The target was a transporter substrate-binding domain-containing protein from Shewanella.

Target sequence: MRFIVCVCALLVTLSGHAATEVVIGSALNRPPYILEDSESGLELEIVRAALKASGFDARFKFYSQKRLQLYYMKDRIEAAMSVNAAAGLSGYPSDYYIYYQDVAVTLASRQLTFSELNQLQGYSLVAYEGAQYMLGETFQRLSNKTIYREVDPQELQNRMLYLGRIDVAVADKYVFLANNKFVGPDIDSTQPLQFHEVFPRTPYRVMFHNSVVRDAFNRGLAEIRKNGEYDRLVKQFLN

Starting minibinder sequence: GLNKEENGQAEVLSIDREKGEAKVLVMTIPKQTITVKLLKESKDAQSVKVEDYVNIKYSEEEKAWVLLLKLTD

Predicted complex (target, then binder):
């Protein structure tokens, strides 16, 4: 009886301590995936939930892609999320936790049909900053042979498309839709759109310096996929 | 190990402007040293310095690893 009481008291005192914190670098604000102001969004909540399932608390820091890569390489952060093969990070990759899919976005009134990337040839394109570098060699060659612009902030893509100044916007579908809030009152963002799936889905992972933390993340990720938390988060942020 | 389908991160160890090449330490596990080309049309490749951190890519056109992006300001 007294030995059991001592064990229970010890367990209570241990449970009162903070979980192990992991400093994770994230990309910059990109609704609905990354919401810097609230430290939320689909990407962050998946990463937070996967780590929490294995006893880690995530602490997020937000960086441009150059700074994310640099600070990861210099060990200023313990992990980098929102990365794919083009980032070229070394270390221990996680399982893929999310997929992005850039699409070609057109006004429905144009009645355009694209099923392959090469069919964008001859149309003017606007993309987000860095897209020519990130979307592979076929896109790079295509964009060099047409009127091609990269814009920042990214909602300028939405403005250019709705104003008819550009034929095609290249962006993730849900990022484009989220940015409609920021186009301004002079833009009719109710114009119907077509989304053309001319790019493959792009898987993203977390790169860790520590294989034990990476393995814990993977176990937590598998757990939240199995117990329905992953799907709940997807529904919360993409619906 | 280095994978031609993926970019890499590296630190510049030495630069040979005459050959248009740099020796870089790639942050693989284990780390490895390779030579990369410094393409003349690359603004970053032409301004890179020893101890800079860089992103590297395998170029099918060059049949070699090339400096893609300077990560250090």

All structures and binding effects here were predicted by a model, and experiments might show something different.

The first round tried Asn55→Phe in the binder's fourth strand, where the asparagine hydrogen-bonded to target Gln69 and the backbone of target Ala87. The variant ranked worse and was dropped. It could not be placed reliably on the target, perhaps because a bulky ring without hydrogen-bonding groups suited this polar spot poorly.

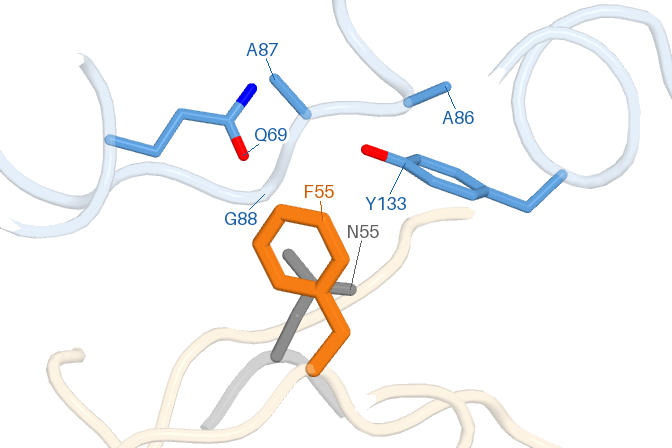
Asn55→Phe near target Gln69, Ala86, Ala87 and Gly88, with the old side chain gray, the new one orange and target residues blue. Each close-up shows one of several predicted models, with close polar atoms joined by dashes; the text goes by what most predictions agree on, which may be fewer bonds.

Round two made Leu69→Tyr in the binder's fifth strand, replacing a leucine that rested against target Lys66. This design ranked far better and became the running best. The tyrosine kept the Lys66 contact and added a hydrogen bond to target Gln69. The gain probably came from combining a ring that could lie along lysine's hydrocarbon stem with a hydroxyl that could reach a polar neighbor.

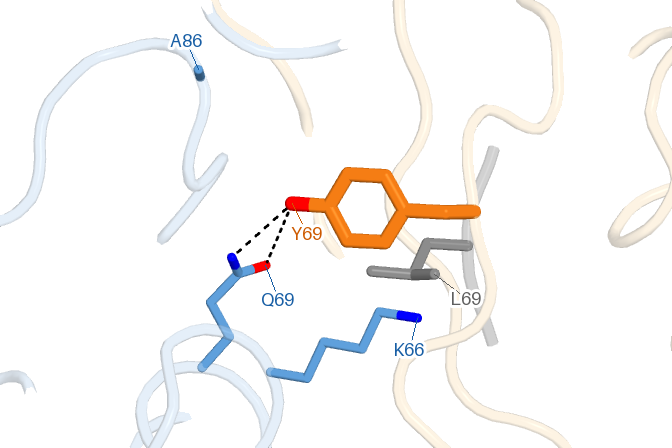
Leu69→Tyr with target Lys66, Gln69 and Ala86.

Round three paired Glu6→Lys with Asn7→Pro in a binder loop. Glu6 had touched target Ala85 and formed a salt bridge with target Arg205, while Asn7 had hydrogen-bonded to the backbones of target Ala85 and Ala86. The pair ranked far worse and was discarded, with no dependable binding arrangement emerging. Lysine may have repelled the arginine, and proline lacks both a backbone NH and asparagine's side-chain amide, but their effects could not be separated.

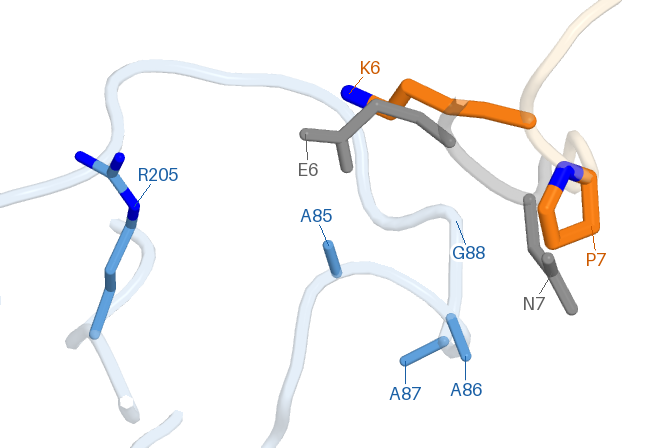
Glu6→Lys and Asn7→Pro beside target Ala85, Ala86 and Arg205.

In round four, Asn55→Thr replaced a binder residue that by then hydrogen-bonded to target Gln69 and the backbones of target Ala86 and Ala87. It ranked far worse, so the asparagine stayed. Threonine only grazed those residues, and binder Tyr69 and Leu71 lost their packing against target Lys66. Polarity alone seemed insufficient: a shorter, branched side chain probably could not reach the same partners.

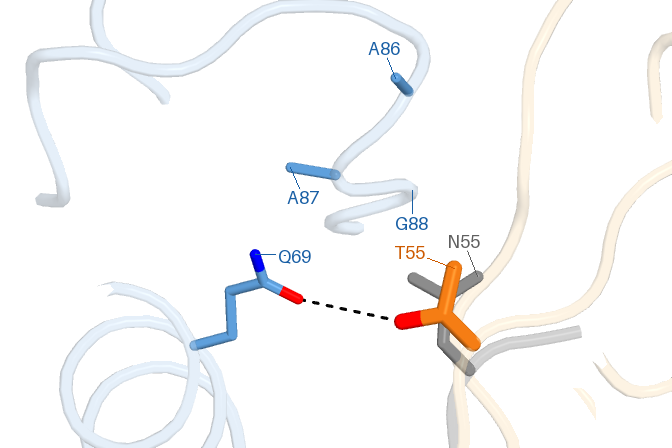
Asn55→Thr facing target Gln69, Ala86 and Ala87.

Round five combined Gly8→His and Gln9→Asn in the binder's first strand. Gly8 had only brushed target Gly88. Gln9 had packed against target Gln69, Met73, Gly88 and Leu89, hydrogen-bonded to the Gln69 backbone and paired its own backbone with that of Gly88. The combination ranked better, and both mutations joined Tyr69 in the running best.

His8 remained peripheral. Asn9 kept the backbone pairing and the packing against Met73 and Gly88, and its side chain hydrogen-bonded to target Gln69 and the backbones of target Ala87 and Gly88. Meanwhile, binder Asn55 gave up its bonds to Gln69 and Ala87. The shorter amide plausibly fitted this target loop more closely, although neither mutation was tested alone.

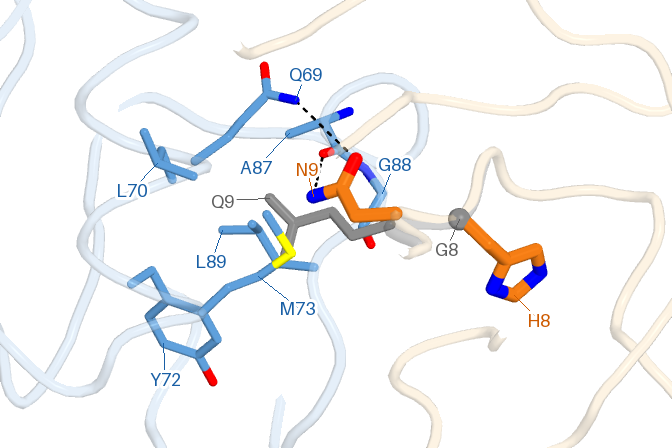
Gly8→His and Gln9→Asn among target Gln69, Met73, Ala87, Gly88 and Leu89.

Round six brought Asn55→Phe together with Thr72→Ile. Binder Asn55 still bonded to the backbone of target Ala86, and Thr72, in a binder loop, lay against target Leu70. Ranking far worse, the variant was set aside. Its position on the target was uncertain. Phenylalanine was the likelier culprit given the first round, though isoleucine may have contributed.

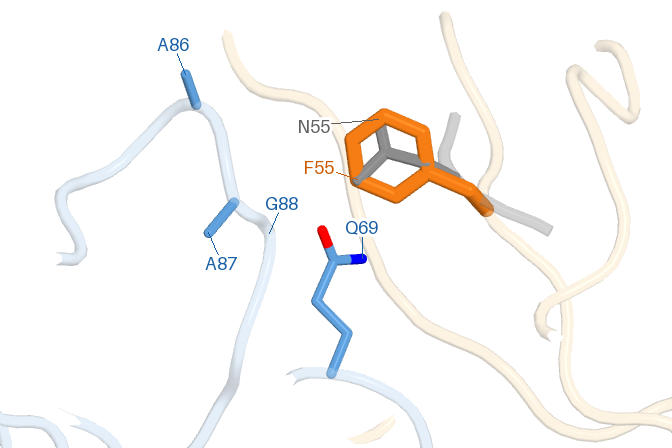
Asn55→Phe with target Gln69, Ala86, Ala87 and Gly88.

Next came Asp44→Ser and Asn55→Tyr. Asp44, in the binder's helix, had made only glancing contact with target Lys66, while Asn55 held its bond to target Ala86. This pair ranked far worse and was not kept. No trustworthy complex was predicted. The serine's role was unresolved, but the result fitted the idea that binder position 55 needed asparagine's shape and amide, which even a hydroxyl-bearing ring could not replace.

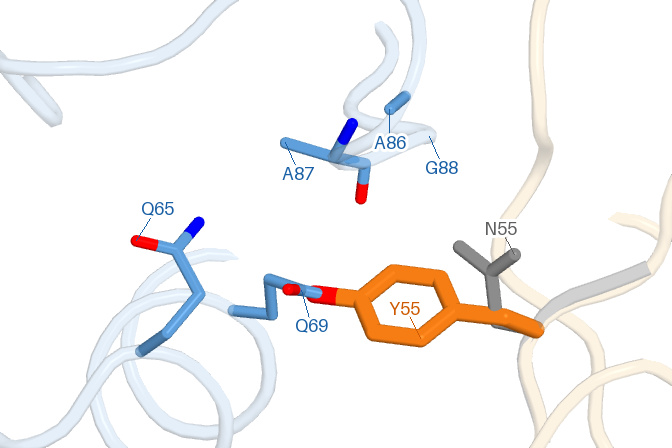
Asn55→Tyr, overlaid on the earlier design's pose, near target Gln65, Gln69 and Ala86.

Round eight tested Glu51→Lys at a site in the binder's fourth strand that had no lasting contact with the target. The ranking was essentially unchanged, and the running best stood. Lysine found no steady partner either, which probably explained why a charge reversal mattered so little.

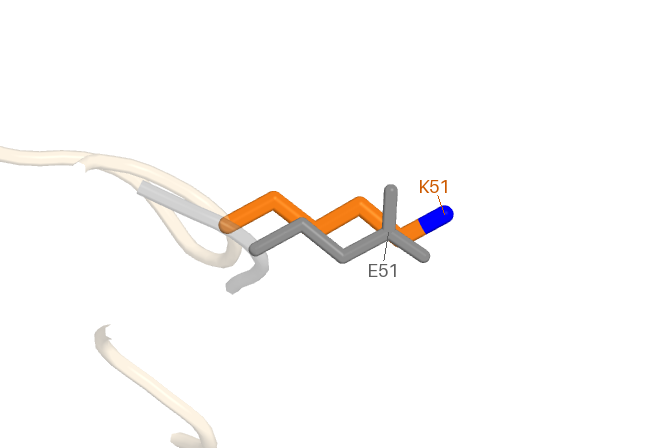
Glu51→Lys, with no target residue near enough to draw.

Ser42→Asn, in round nine, altered a binder loop residue that also lacked a consistent target contact. The design ranked about level with the running best and was not adopted. Asparagine likewise stayed disengaged, suggesting that its amide had nothing useful within reach.

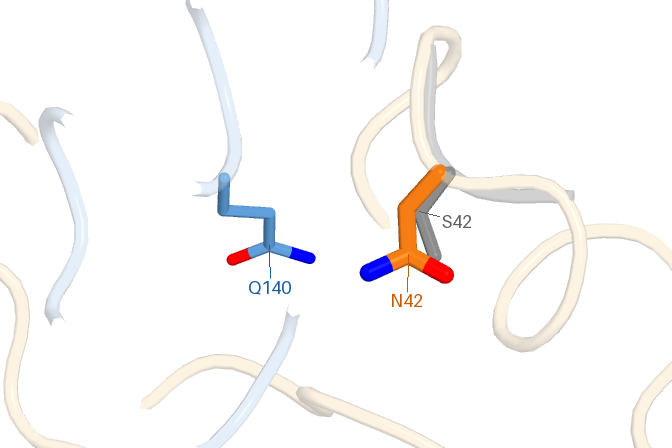
Ser42→Asn and target Gln140, with the old binder overlaid on the new pose.

Round ten changed two binder loop residues with Glu5→Val and Leu71→Ile. Glu5 had skimmed target Ala85, and Leu71 had packed against target Lys66 and Gln69. The result was a near tie, and neither mutation was carried forward. Val5 stayed marginal, whereas Ile71 extended its packing to target Leu70 and Met73. Binder Ile29 gained contact with target Gly91, but binder Glu6 lost its salt bridge to target Arg205. These changes may have canceled out, or each may have mattered little.

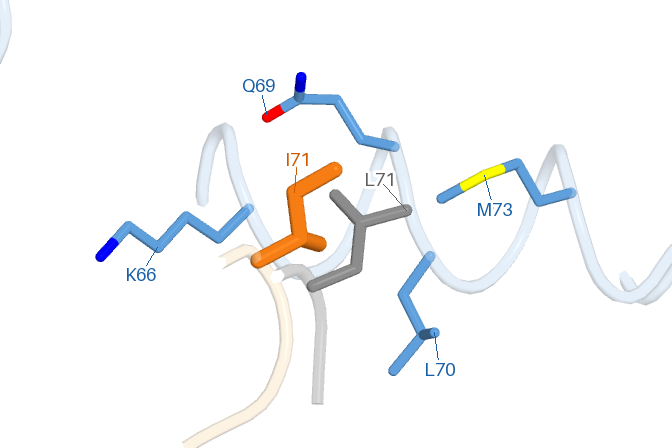
Leu71→Ile against target Lys66, Gln69, Leu70 and Met73.

Round eleven made Glu6→Ile, replacing the binder glutamate that touched target Ala85 and paired with target Arg205. It ranked worse, and glutamate was retained. Isoleucine kept the Ala85 contact but could form no salt bridge. Binder Asn9 also lost its side-chain bond to target Gly88, while binder Asn55 regained one to target Ala87. Losing the charge pair was a tempting explanation, yet the bridge had vanished in round ten at no net cost, so the contacts did not fully explain the decline.

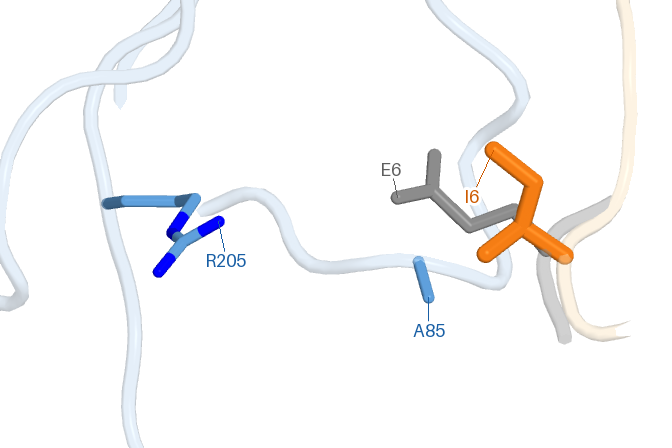
Glu6→Ile beside target Ala85 and Arg205.

In round twelve, Asn9→Tyr replaced the binder residue that hydrogen-bonded to target Gln69, Ala87 and Gly88 and leaned on target Met73. The mutant ranked far worse and was abandoned. The model could not settle on how it docked. A large ring probably could neither fit where the compact amide had sat nor reproduce its bonds.

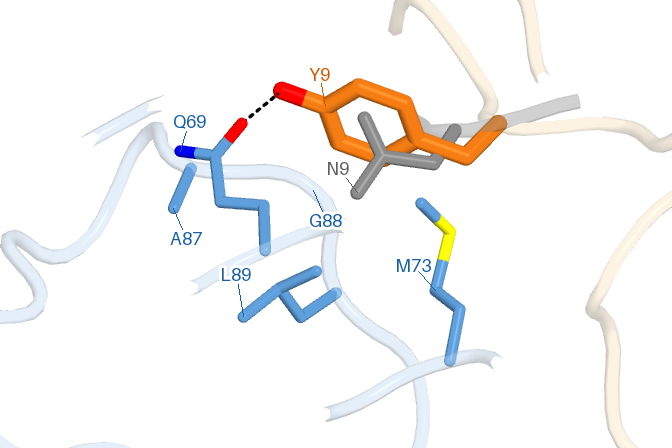
Asn9→Tyr among target Gln69, Met73, Ala87 and Gly88.

Round thirteen joined Glu5→Gly with Glu60→Lys, both in binder loops. Glu5 had lightly touched target Ala85, and Glu60 had no persistent target partner. The ranking hardly moved, leaving the running best in place. Both new residues stayed as peripheral as the old ones, the likely reason for the tolerance. Elsewhere, the Arg205 salt bridge disappeared and the bonds of binder Asn9 and Asn55 shifted just as in round eleven, further suggesting that those changes alone had not caused that round's decline.

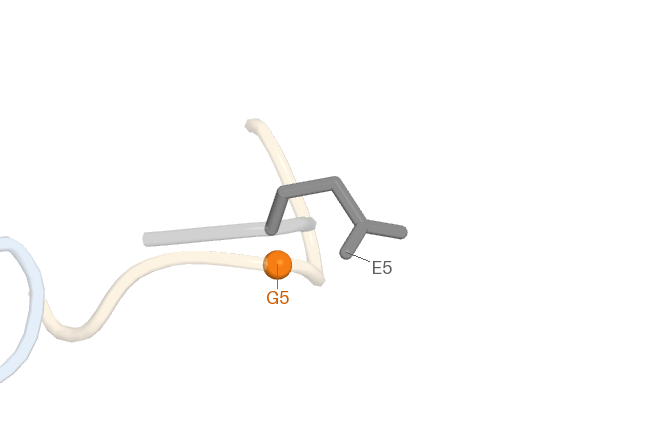
Glu5→Gly, with no target residue within drawing range.

Round fourteen tried Asn7→Phe. Binder Asn7 had paired backbone to backbone with target Ala85, while packing against target Ala86 and hydrogen-bonding to its backbone. With phenylalanine the design ranked far worse, and it was rejected. No reliable placement was found. Like proline earlier, phenylalanine removed the side-chain amide, which may have helped hold this loop against the target's main chain.

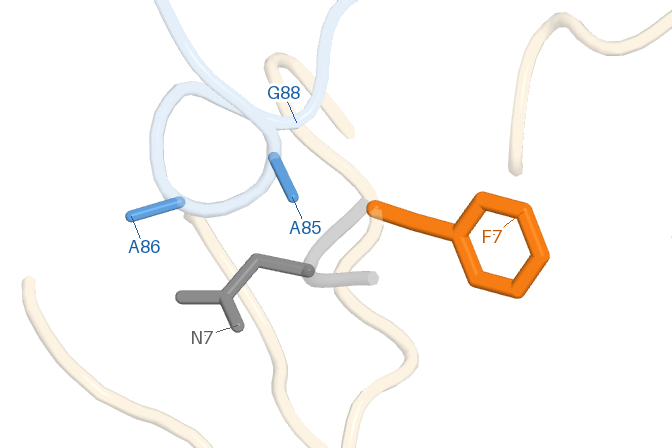
Asn7→Phe, overlaid on the earlier design's pose, near target Ala85, Ala86 and Gly88.

Round fifteen combined Asn9→Ser with Leu71→Phe. Binder Asn9 had engaged target Gln69, Met73, Ala87 and Gly88, and binder Leu71 had rested on target Lys66 and Gln69. The variant ranked far worse, and the running best held.

Ser9 kept the bonds to the target backbone and the Met73 contact, but lost the Gln69 bond and the packing against Gly88. Phe71 kept Gln69 and traded Lys66 for Met73. Farther away, binder Glu6 lost its contacts with target Ala85 and Arg205, and binder Asn7 lost its backbone pairing with Ala85. Either mutation, or both, may have shifted the binder enough to loosen that loop.

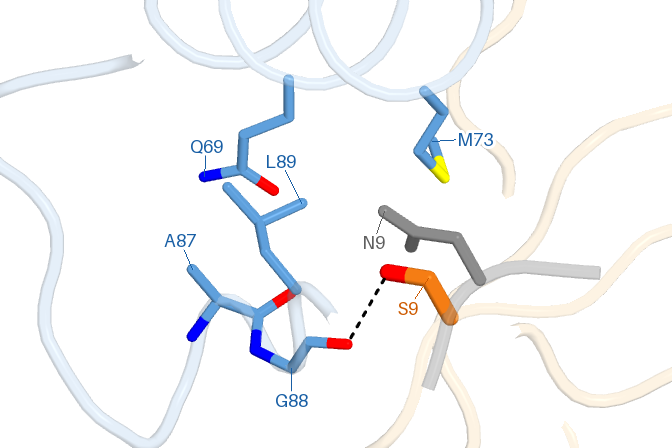
Asn9→Ser with target Gln69, Met73, Ala87 and Gly88.

The best design overall came from round five and carried Gly8→His, Gln9→Asn and Leu69→Tyr. It ranked far better than the starting design, and its interface was predicted with confidence.

Final sequence: GLNKEENHNAEVLSIDREKGEAKVLVMTIPKQTITVKLLKESKDAQSVKVEDYVNIKYSEEEKAWVLLYKLTD

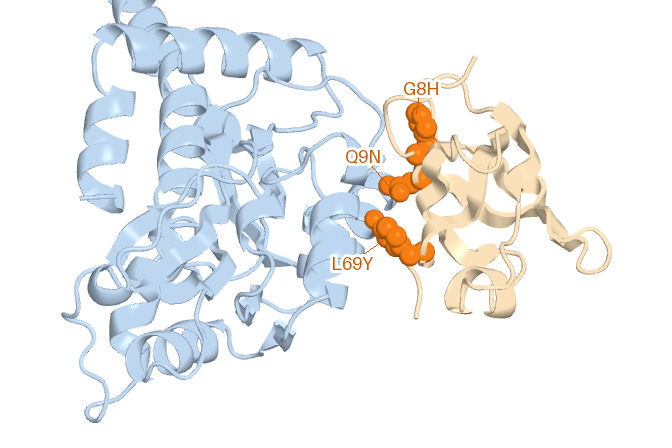
The whole final complex, with the target pale blue, the binder pale orange and side chains that differ from the start as orange spheres.

Against this target, the predictions favored compact amides facing the backbone from target Ala85 to Gly88. Asparagine was preferred at binder positions 7, 9 and 55, with Asn9 also reaching target Gln69. Along the target helix bearing Lys66, Gln69, Leu70, Met73 and Lys74, they favored packing supplemented by a hydrogen bond, as tyrosine provided at binder position 69. Binder Met27 and Tyr53, which were never varied, also covered this helix, as did Leu71 and Thr72, and isoleucine appeared tolerable at position 71. Glutamate was preferred at binder position 6, near target Arg205, although its salt bridge was not always needed.

The predictions disfavored aromatic rings at binder positions 7, 9 and 55, threonine at 55 and isoleucine at 6, as well as the pairs Lys6 with Pro7 and Ser9 with Phe71. Mutations at the peripheral binder positions 5, 42, 51 and 60 offered no clear gain in predicted binding.